The target is cytokinin riboside 5'-monophosphate phosphoribohydrolase from Rhodospirillales.

Target sequence: MSPVKSLCVFCGASTPKDPRFVEAAARFGRLLAAERIELVYGGGALGLMGTIARACRDNGGRVVGIIPTFLTKLEAKLEDIAETIEVETMHQRKRLMFERSEAFVVLPGGMGTLDETVEMTTWAQLQLHTKPIVLVDYLDYWQPFLALVDHVIATGFARPATRDIYTVVPDVAAVLPALAGLTIDHSPTPMPVAE

Starting nanobody binder, numbered sequentially rather than by an antibody scheme: EVQLVESGGGLVQAGGSLRLFCAASGFTISDHNMAWLRQAPGKRREWVAYIFAKGAIVYADSVRDRFTISRDNAKNTVSLQMNSLKPEDTAIYFCAANDGSSRYLITRENYADHWGQGTQVTVSS

Predicted complex (target, then binder):
Amino acid sequence: MSPVKSLCVFCGASTPKDPRFVEAAARFGRLLAAERIELVYGGGALGLMGTIARACRDNGGRVVGIIPTFLTKLEAKLEDIAETIEVETMHQRKRLMFERSEAFVVLPGGMGTLDETVEMTTWAQLQLHTKPIVLVDYLDYWQPFLALVDHVIATGFARPATRDIYTVVPDVAAVLPALAGLTIDHSPTPMPVAE
Amino acid sequence: EVQLVESGGGLVQAGGSLRLFCAASGFTISDHNMAWLRQAPGKRREWVAYIFAKGAIVYADSVRDRFTISRDNAKNTVSLQMNSLKPEDTAIYFCAANDGSSRYLITRENYADHWGQGTQVTVSS
């Protein structure tokens, strides 16, 4: 039995030169389809975002895209997926991505991926949610980020327990096994913003 | 004293099989995540197979369908059955462990609490 019914994926909208990143995203999309896990993502058709969504959709998986109306052309809104939710703001986008997902999976990506990752990290640090955050450290991509987190801890701006917010795996094949080892709250969880 | 001791390495022809063993003492493997990693000459240590304390198993792509990790809690051992061996599998193979509550798959030296000394596997063409 799959450890979750839905996953939110944060990943890049660009295509890096090394083809292994695209190949990993495609493998994960096929894996989600095979395991009947709903893919919740940013709704775009470019880069790794588009790669994972097409791989999931084209292999019979359910895909939910959440995209602000003002970004539908810039991110090239992906068509023919199970559900597209257009929102007005980036805040609404992140809120719905959180609410529709039982866990977060972070693939390689750029500054938008970092923004999403740090926000979920901060909410977990404040104990506002308990959803797993899985960093897919493919080809050591996230090692500079983990070094920055270690620096923040060593300087005294975060507790050592901050490292325990993340689950860190080397490749997409390890994501679901790692999640199976965790206690996951399947209850609907509203956005943690207090008001 | 905590120890992990690997055995079963050796020289084998391409297409052959080997079975590696890792004997643990000083701790109970059922409470730990266990891994096999390997290091070829001039290369970084890379993970090969991983078994979570709760029993889930994951393999590196390069060995999937050829290698099988298993554990025997009664004997406090982990094994790695390696079939269809290729010259590219030539490496020193290490057994490693971390606490079962760890969220970091053992892909780097600092993610493990315990390491074995390694056993050499050489696959000739």

All structures and outcomes here are computed predictions, plausible but untested by experiment.

Problem. The binder's I57, in CDR2, only grazes target P177. Does I57L push predicted affinity up or down?

Solution. Neither direction, it seems. Leucine grazes the same proline, so the swap probably matters little to the interface. The starting design remains the template, the best design so far on which each mutant is built.

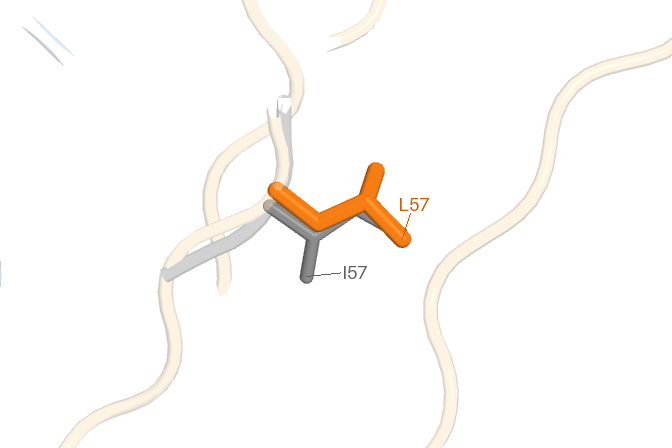
I57L is shown with the old side chain gray and the new one orange; target residues, blue in close-ups, are too distant to appear here. Here and below, any dashes link polar atoms that lie close in one sampled model; only those that persist from model to model count as bonds in the text.

Problem. In CDR3, R103 hydrogen-bonds to target T167 and the backbones of D164 and V168, and rests against T167 and L182. Could you tell me whether R103N improves modelled affinity?

Solution. No, predicted affinity drops sharply. Asparagine keeps the backbone bonds but loses the T167 hydrogen bond and the L182 contact, probably for lack of reach. Binder K54 also loses its bond to the backbone of target G181.

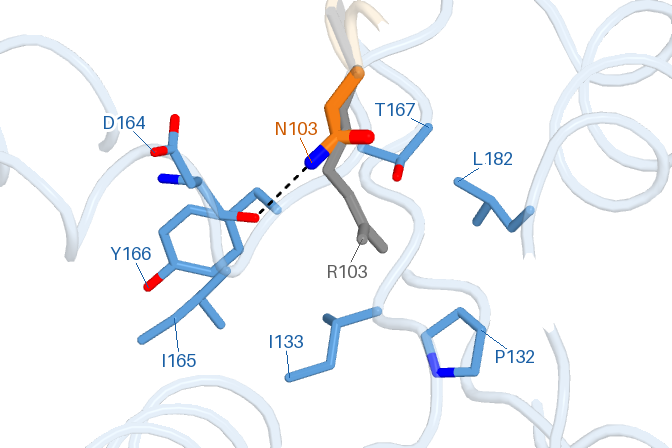
R103N is shown with target D164, T167 and L182.

Problem. V58, in CDR2, lies against A173, A174 and P177 on a target helix. If V58Y were made, would you expect a stronger or weaker binder?

Solution. Much weaker, the model predicts. Tyrosine touches both alanines but loses P177, suggesting that the ring is too bulky to settle here. A new contact between binder Y104 and target L146 does not compensate.

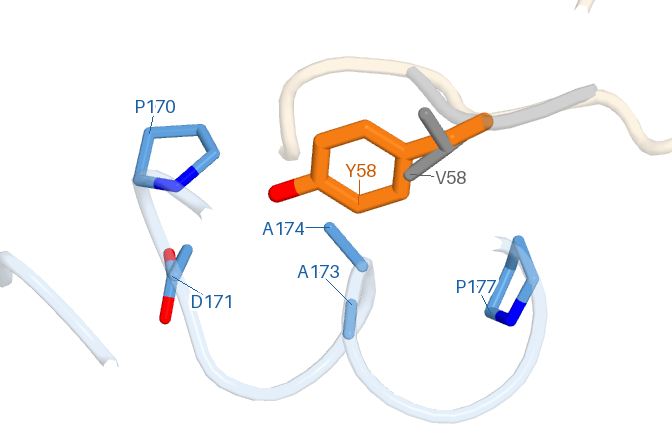
V58Y is shown with target A173, A174 and P177.

Problem. Binder V58 touches that helix, while R108 in CDR3 forms a salt bridge with target D140 and a hydrogen bond with Q143. Does V58A+R108K damage the modelled interface?

Solution. No, it is predicted to benefit binding, and this mutant becomes the template. Alanine keeps A174 and P177 while releasing A173. Lysine keeps the salt bridge and touches Q143 without the hydrogen bond. Smaller side chains may fit more easily, but neither substitution can be credited alone.

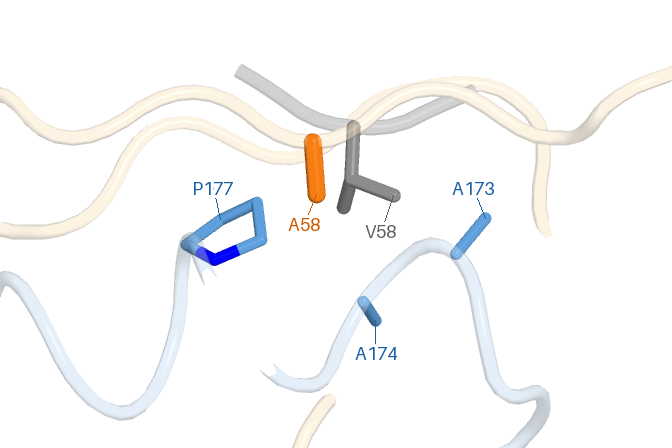
V58A is shown with target A173, A174 and P177.

Problem. S102, in CDR3, makes no lasting contact with the target. State how S102N alters the predicted interaction.

Solution. The computed interaction is enhanced, and S102N joins the template. Asparagine has no lasting target contact in this mutant either, so the contacts do not explain the gain.

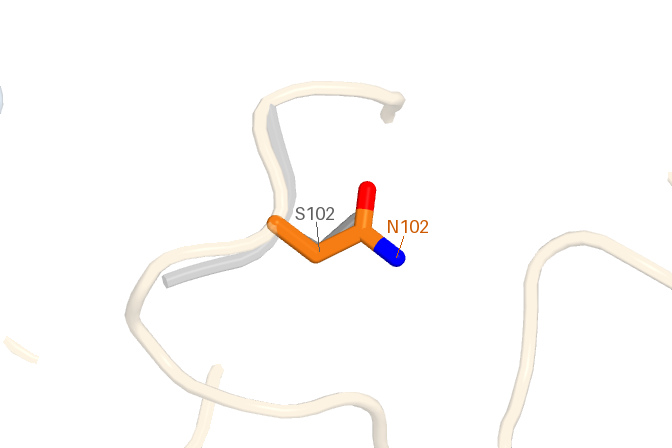
S102N is shown with no target residue near enough to draw.

Problem. In this template, binder R103 bonds to target D164, T167 and V168 and touches Y166 and L182. True or false: R103N would boost predicted affinity here.

Solution. False; predicted affinity goes down. Asparagine retains only the V168 backbone bond and contact with T167, again suggesting that arginine's reach matters.

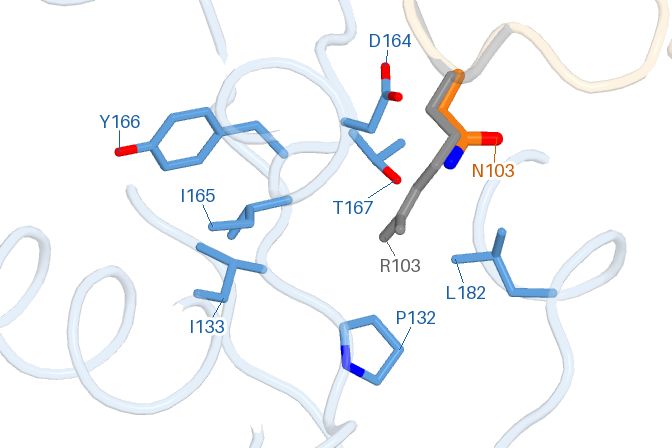
R103N is shown with target D164, Y166, T167 and L182.

Problem. A56, in CDR2, sits against target P177. In your opinion, does A56L move expected affinity up or down?

Solution. Down, by prediction. Leucine touches target A180 instead of P177, perhaps because it cannot fit where the methyl group does.

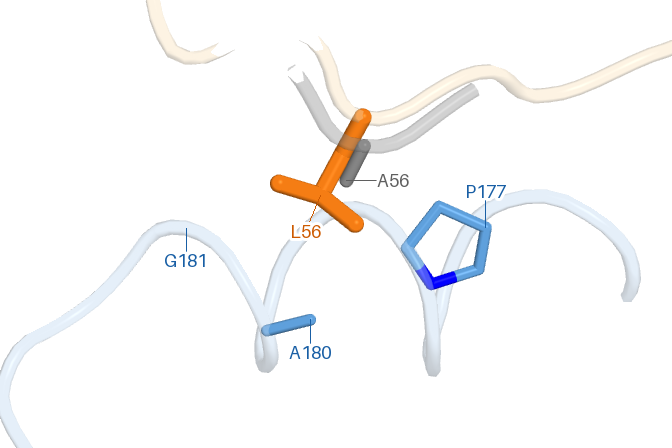
A56L is shown with target P177, A180 and G181.

Problem. S101, in CDR3, has no persistent partner on the target. Can you tell me whether S101G improves computed affinity?

Solution. No, predicted affinity is steady. Glycine finds no partner either, so the hydroxyl appears dispensable. The template keeps serine.

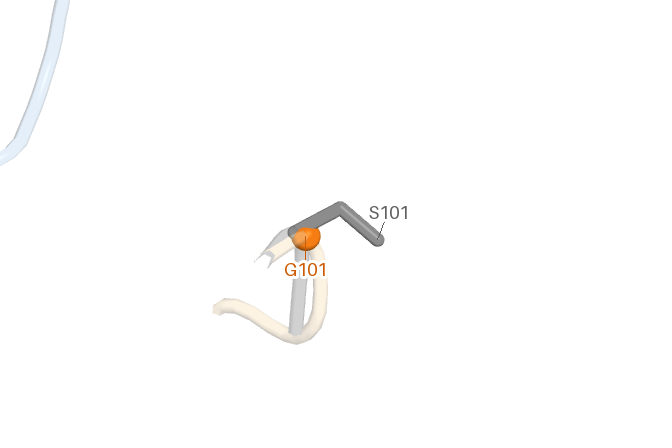
S101G is shown with no target residue in range.

Problem. Binder I57 still brushes target P177. With I57L made on the current template, would you predict a stronger or weaker binder?

Solution. Neither; modelled binding is comparable to before. Leucine makes the same marginal contact, and the template keeps isoleucine.

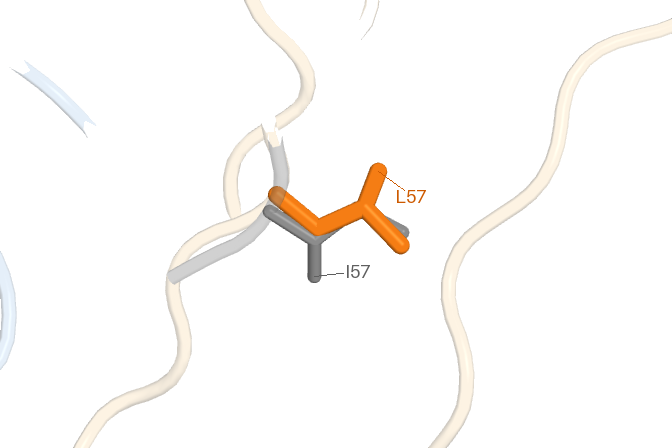
I57L is shown with no target residue close enough to appear.

Problem. Binder I57 skims target P177, and binder K108 pairs with target D140 while touching Q143. Would I57A+K108S damage the modelled interface?

Solution. Yes, binding is expected to suffer. Alanine still skims P177, but serine loses Q143 and the salt bridge, only just reaching D140. The missing charge pair is the likelier cause, although this mutant does not isolate it.

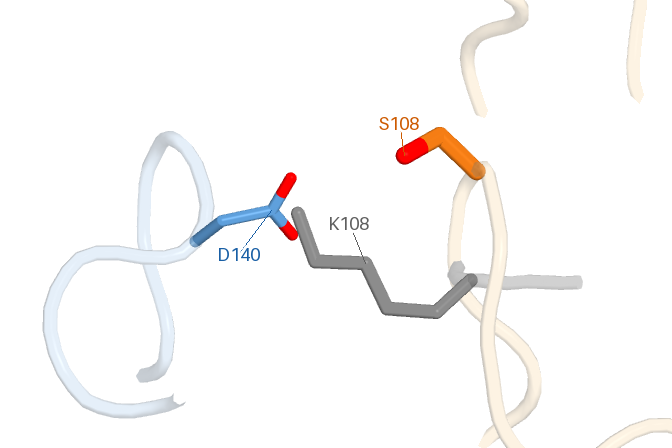
K108S is shown with target D140, the old binder laid onto the new pose.

Problem. In CDR3, Y104 lies against target L146, R163 and V168. Its neighbour L105 bonds backbone to backbone with target V168 and touches V169 and P170. State how Y104R+L105P alters the predicted interaction.

Solution. The modelled interaction is greatly diminished. Arginine keeps tyrosine's partners and adds a salt bridge to target D150, but brings positive charge close to R163. Binder R103 gains contact with target D164. Proline touches only V168 and, lacking an amide hydrogen, cannot donate a backbone bond. Repulsion and the lost pairing may both contribute.

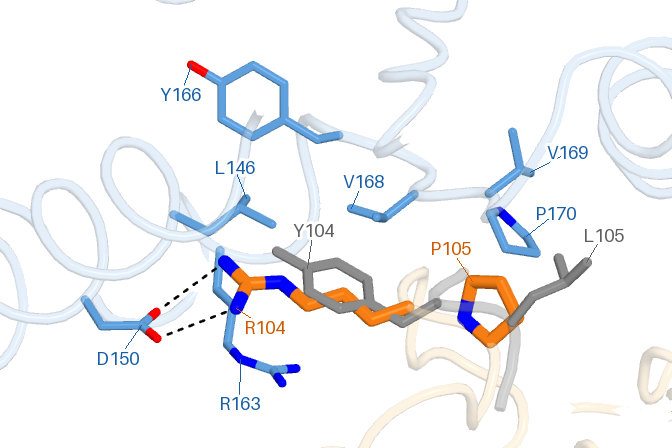
Y104R+L105P is shown with target L146, D150, R163 and V168 to P170.

Problem. Binder Y104 touches target L146, R163 and V168, and T107 in CDR3 meets target P170. True or false: Y104L+T107I would raise predicted affinity.

Solution. False; predicted affinity falls steeply. Leucine keeps only V168, while isoleucine still meets P170. That proline gains contact with binder Y50 but loses binder L105. Removing the broad aromatic ring is a plausible cause, though crowding around P170 could share the blame.

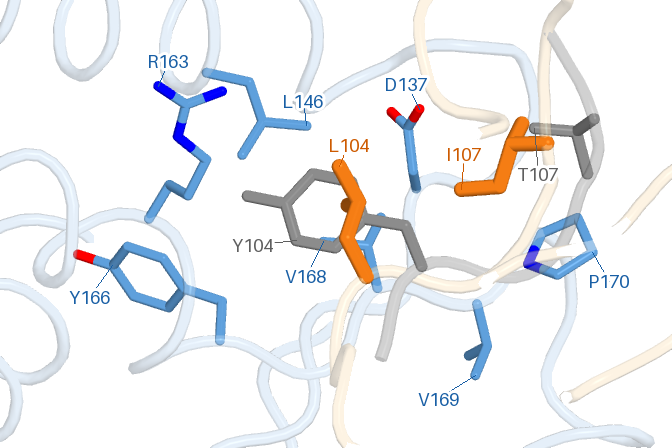
Y104L+T107I is shown with target L146, R163, V168 and P170.

Problem. Binder A58 nestles against target A174 and P177. Which way do you think A58Q pushes modelled affinity?

Solution. Far down, the model predicts. Glutamine touches target A173 and A174 but loses P177, just as tyrosine does. This site seems to need a small side chain.

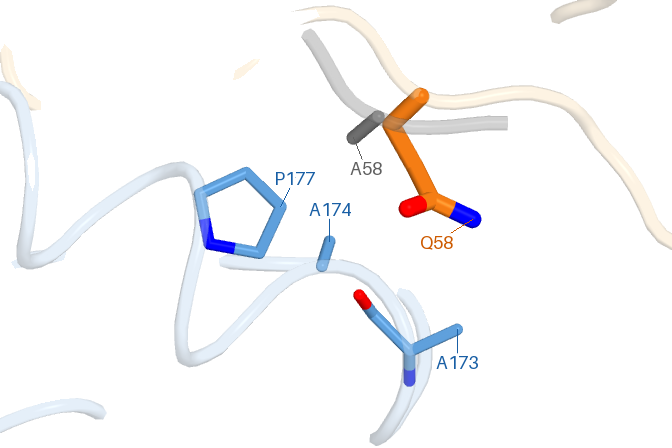
A58Q is shown with target A173, A174 and P177.

Problem. Binder L105 pairs with the backbone of target V168 and leans on V169 and P170. Please tell me whether L105M improves predicted affinity.

Solution. Yes, computed affinity improves, and L105M enters the template. Methionine preserves those contacts and adds target A174. Its flexible, unbranched chain probably reaches farther across this nonpolar patch.

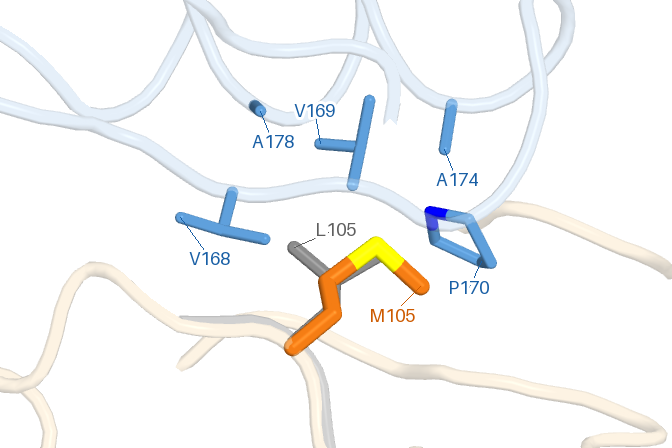
L105M is shown with target V168, V169, P170 and A174.

Problem. Binder Y104 now touches target L146, R163, Y166 and V168. Would you expect Y104E to give a stronger or weaker binder?

Solution. Far weaker, by prediction. Glutamate forms a salt bridge with R163 and keeps V168, but loses L146 and Y166. Binder N102 loses a hydrogen bond to R163 that it makes in this template, and binder R103 leaves target L182. A charge pair apparently cannot replace the ring's broad contact.

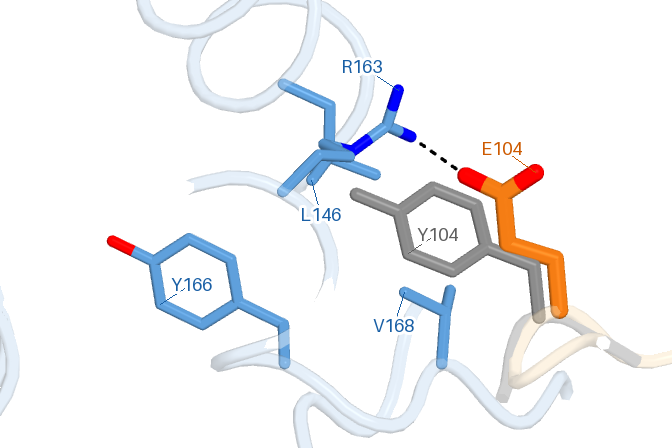
Y104E is shown with target L146, R163, Y166 and V168.

Problem. Binder R103 engages target D164, Y166, T167, V168 and L182, while Y111 in CDR3 hydrogen-bonds to target Q143. Does R103H+Y111Q harm the modelled interface?

Solution. Yes, predicted binding suffers. Histidine still touches T167 and L182 and pairs with V168, but loses Y166 and the hydrogen bonds to D164 and T167. Glutamine scarcely reaches Q143. Binder Y104 gains a bond to the backbone of target R163, while binder K54 and N102 lose theirs to target G181 and R163. Either shorter side chain could be responsible.

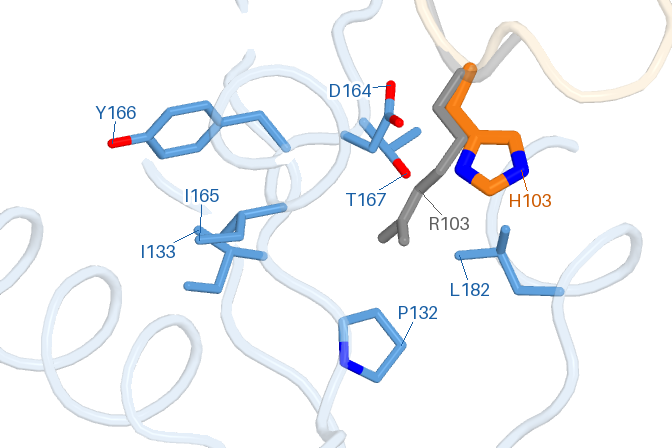
R103H is shown with target D164, Y166, T167 and L182.

The best design overall is V58A+S102N+L105M+R108K. It is predicted to bind far better than the starting nanobody, with a confidently modelled interface.

Final sequence: EVQLVESGGGLVQAGGSLRLFCAASGFTISDHNMAWLRQAPGKRREWVAYIFAKGAIAYADSVRDRFTISRDNAKNTVSLQMNSLKPEDTAIYFCAANDGSNRYMITKENYADHWGQGTQVTVSS

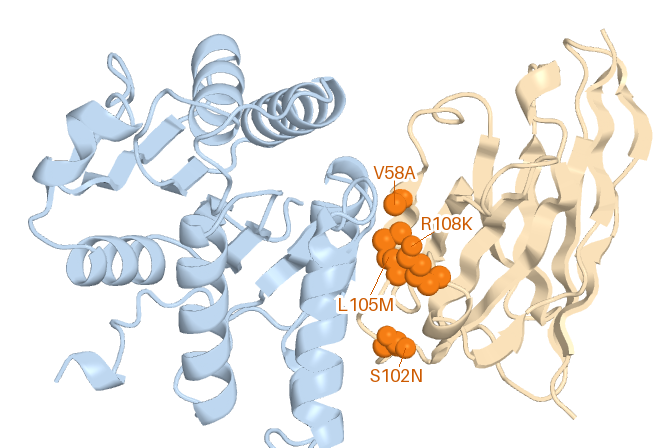
The final complex is shown with the target pale blue, the binder pale orange and the substituted side chains as orange spheres.

The predictions favor a binder whose CDR3 pairs with the target strand at V168 through the backbones of binder positions 103 and 105. They favor arginine's reach and hydrogen bonds at 103, tyrosine's broad ring at 104 and a flexible nonpolar methionine at 105. A positive charge at binder 108, facing target D140, appears useful, and asparagine is preferred at 102 for uncertain reasons. In CDR2, they favor small side chains at 56 and 58 that stay against target P177. Binder positions 57 and 101 tolerate the modest substitutions tried.

The predictions disfavor bulk at binder 56 or 58, a shorter residue at 103, and trading the ring at 104 for a charge. Proline at 105, isoleucine at 107, serine at 108 and glutamine at 111 also warrant caution, though each appears only alongside another substitution.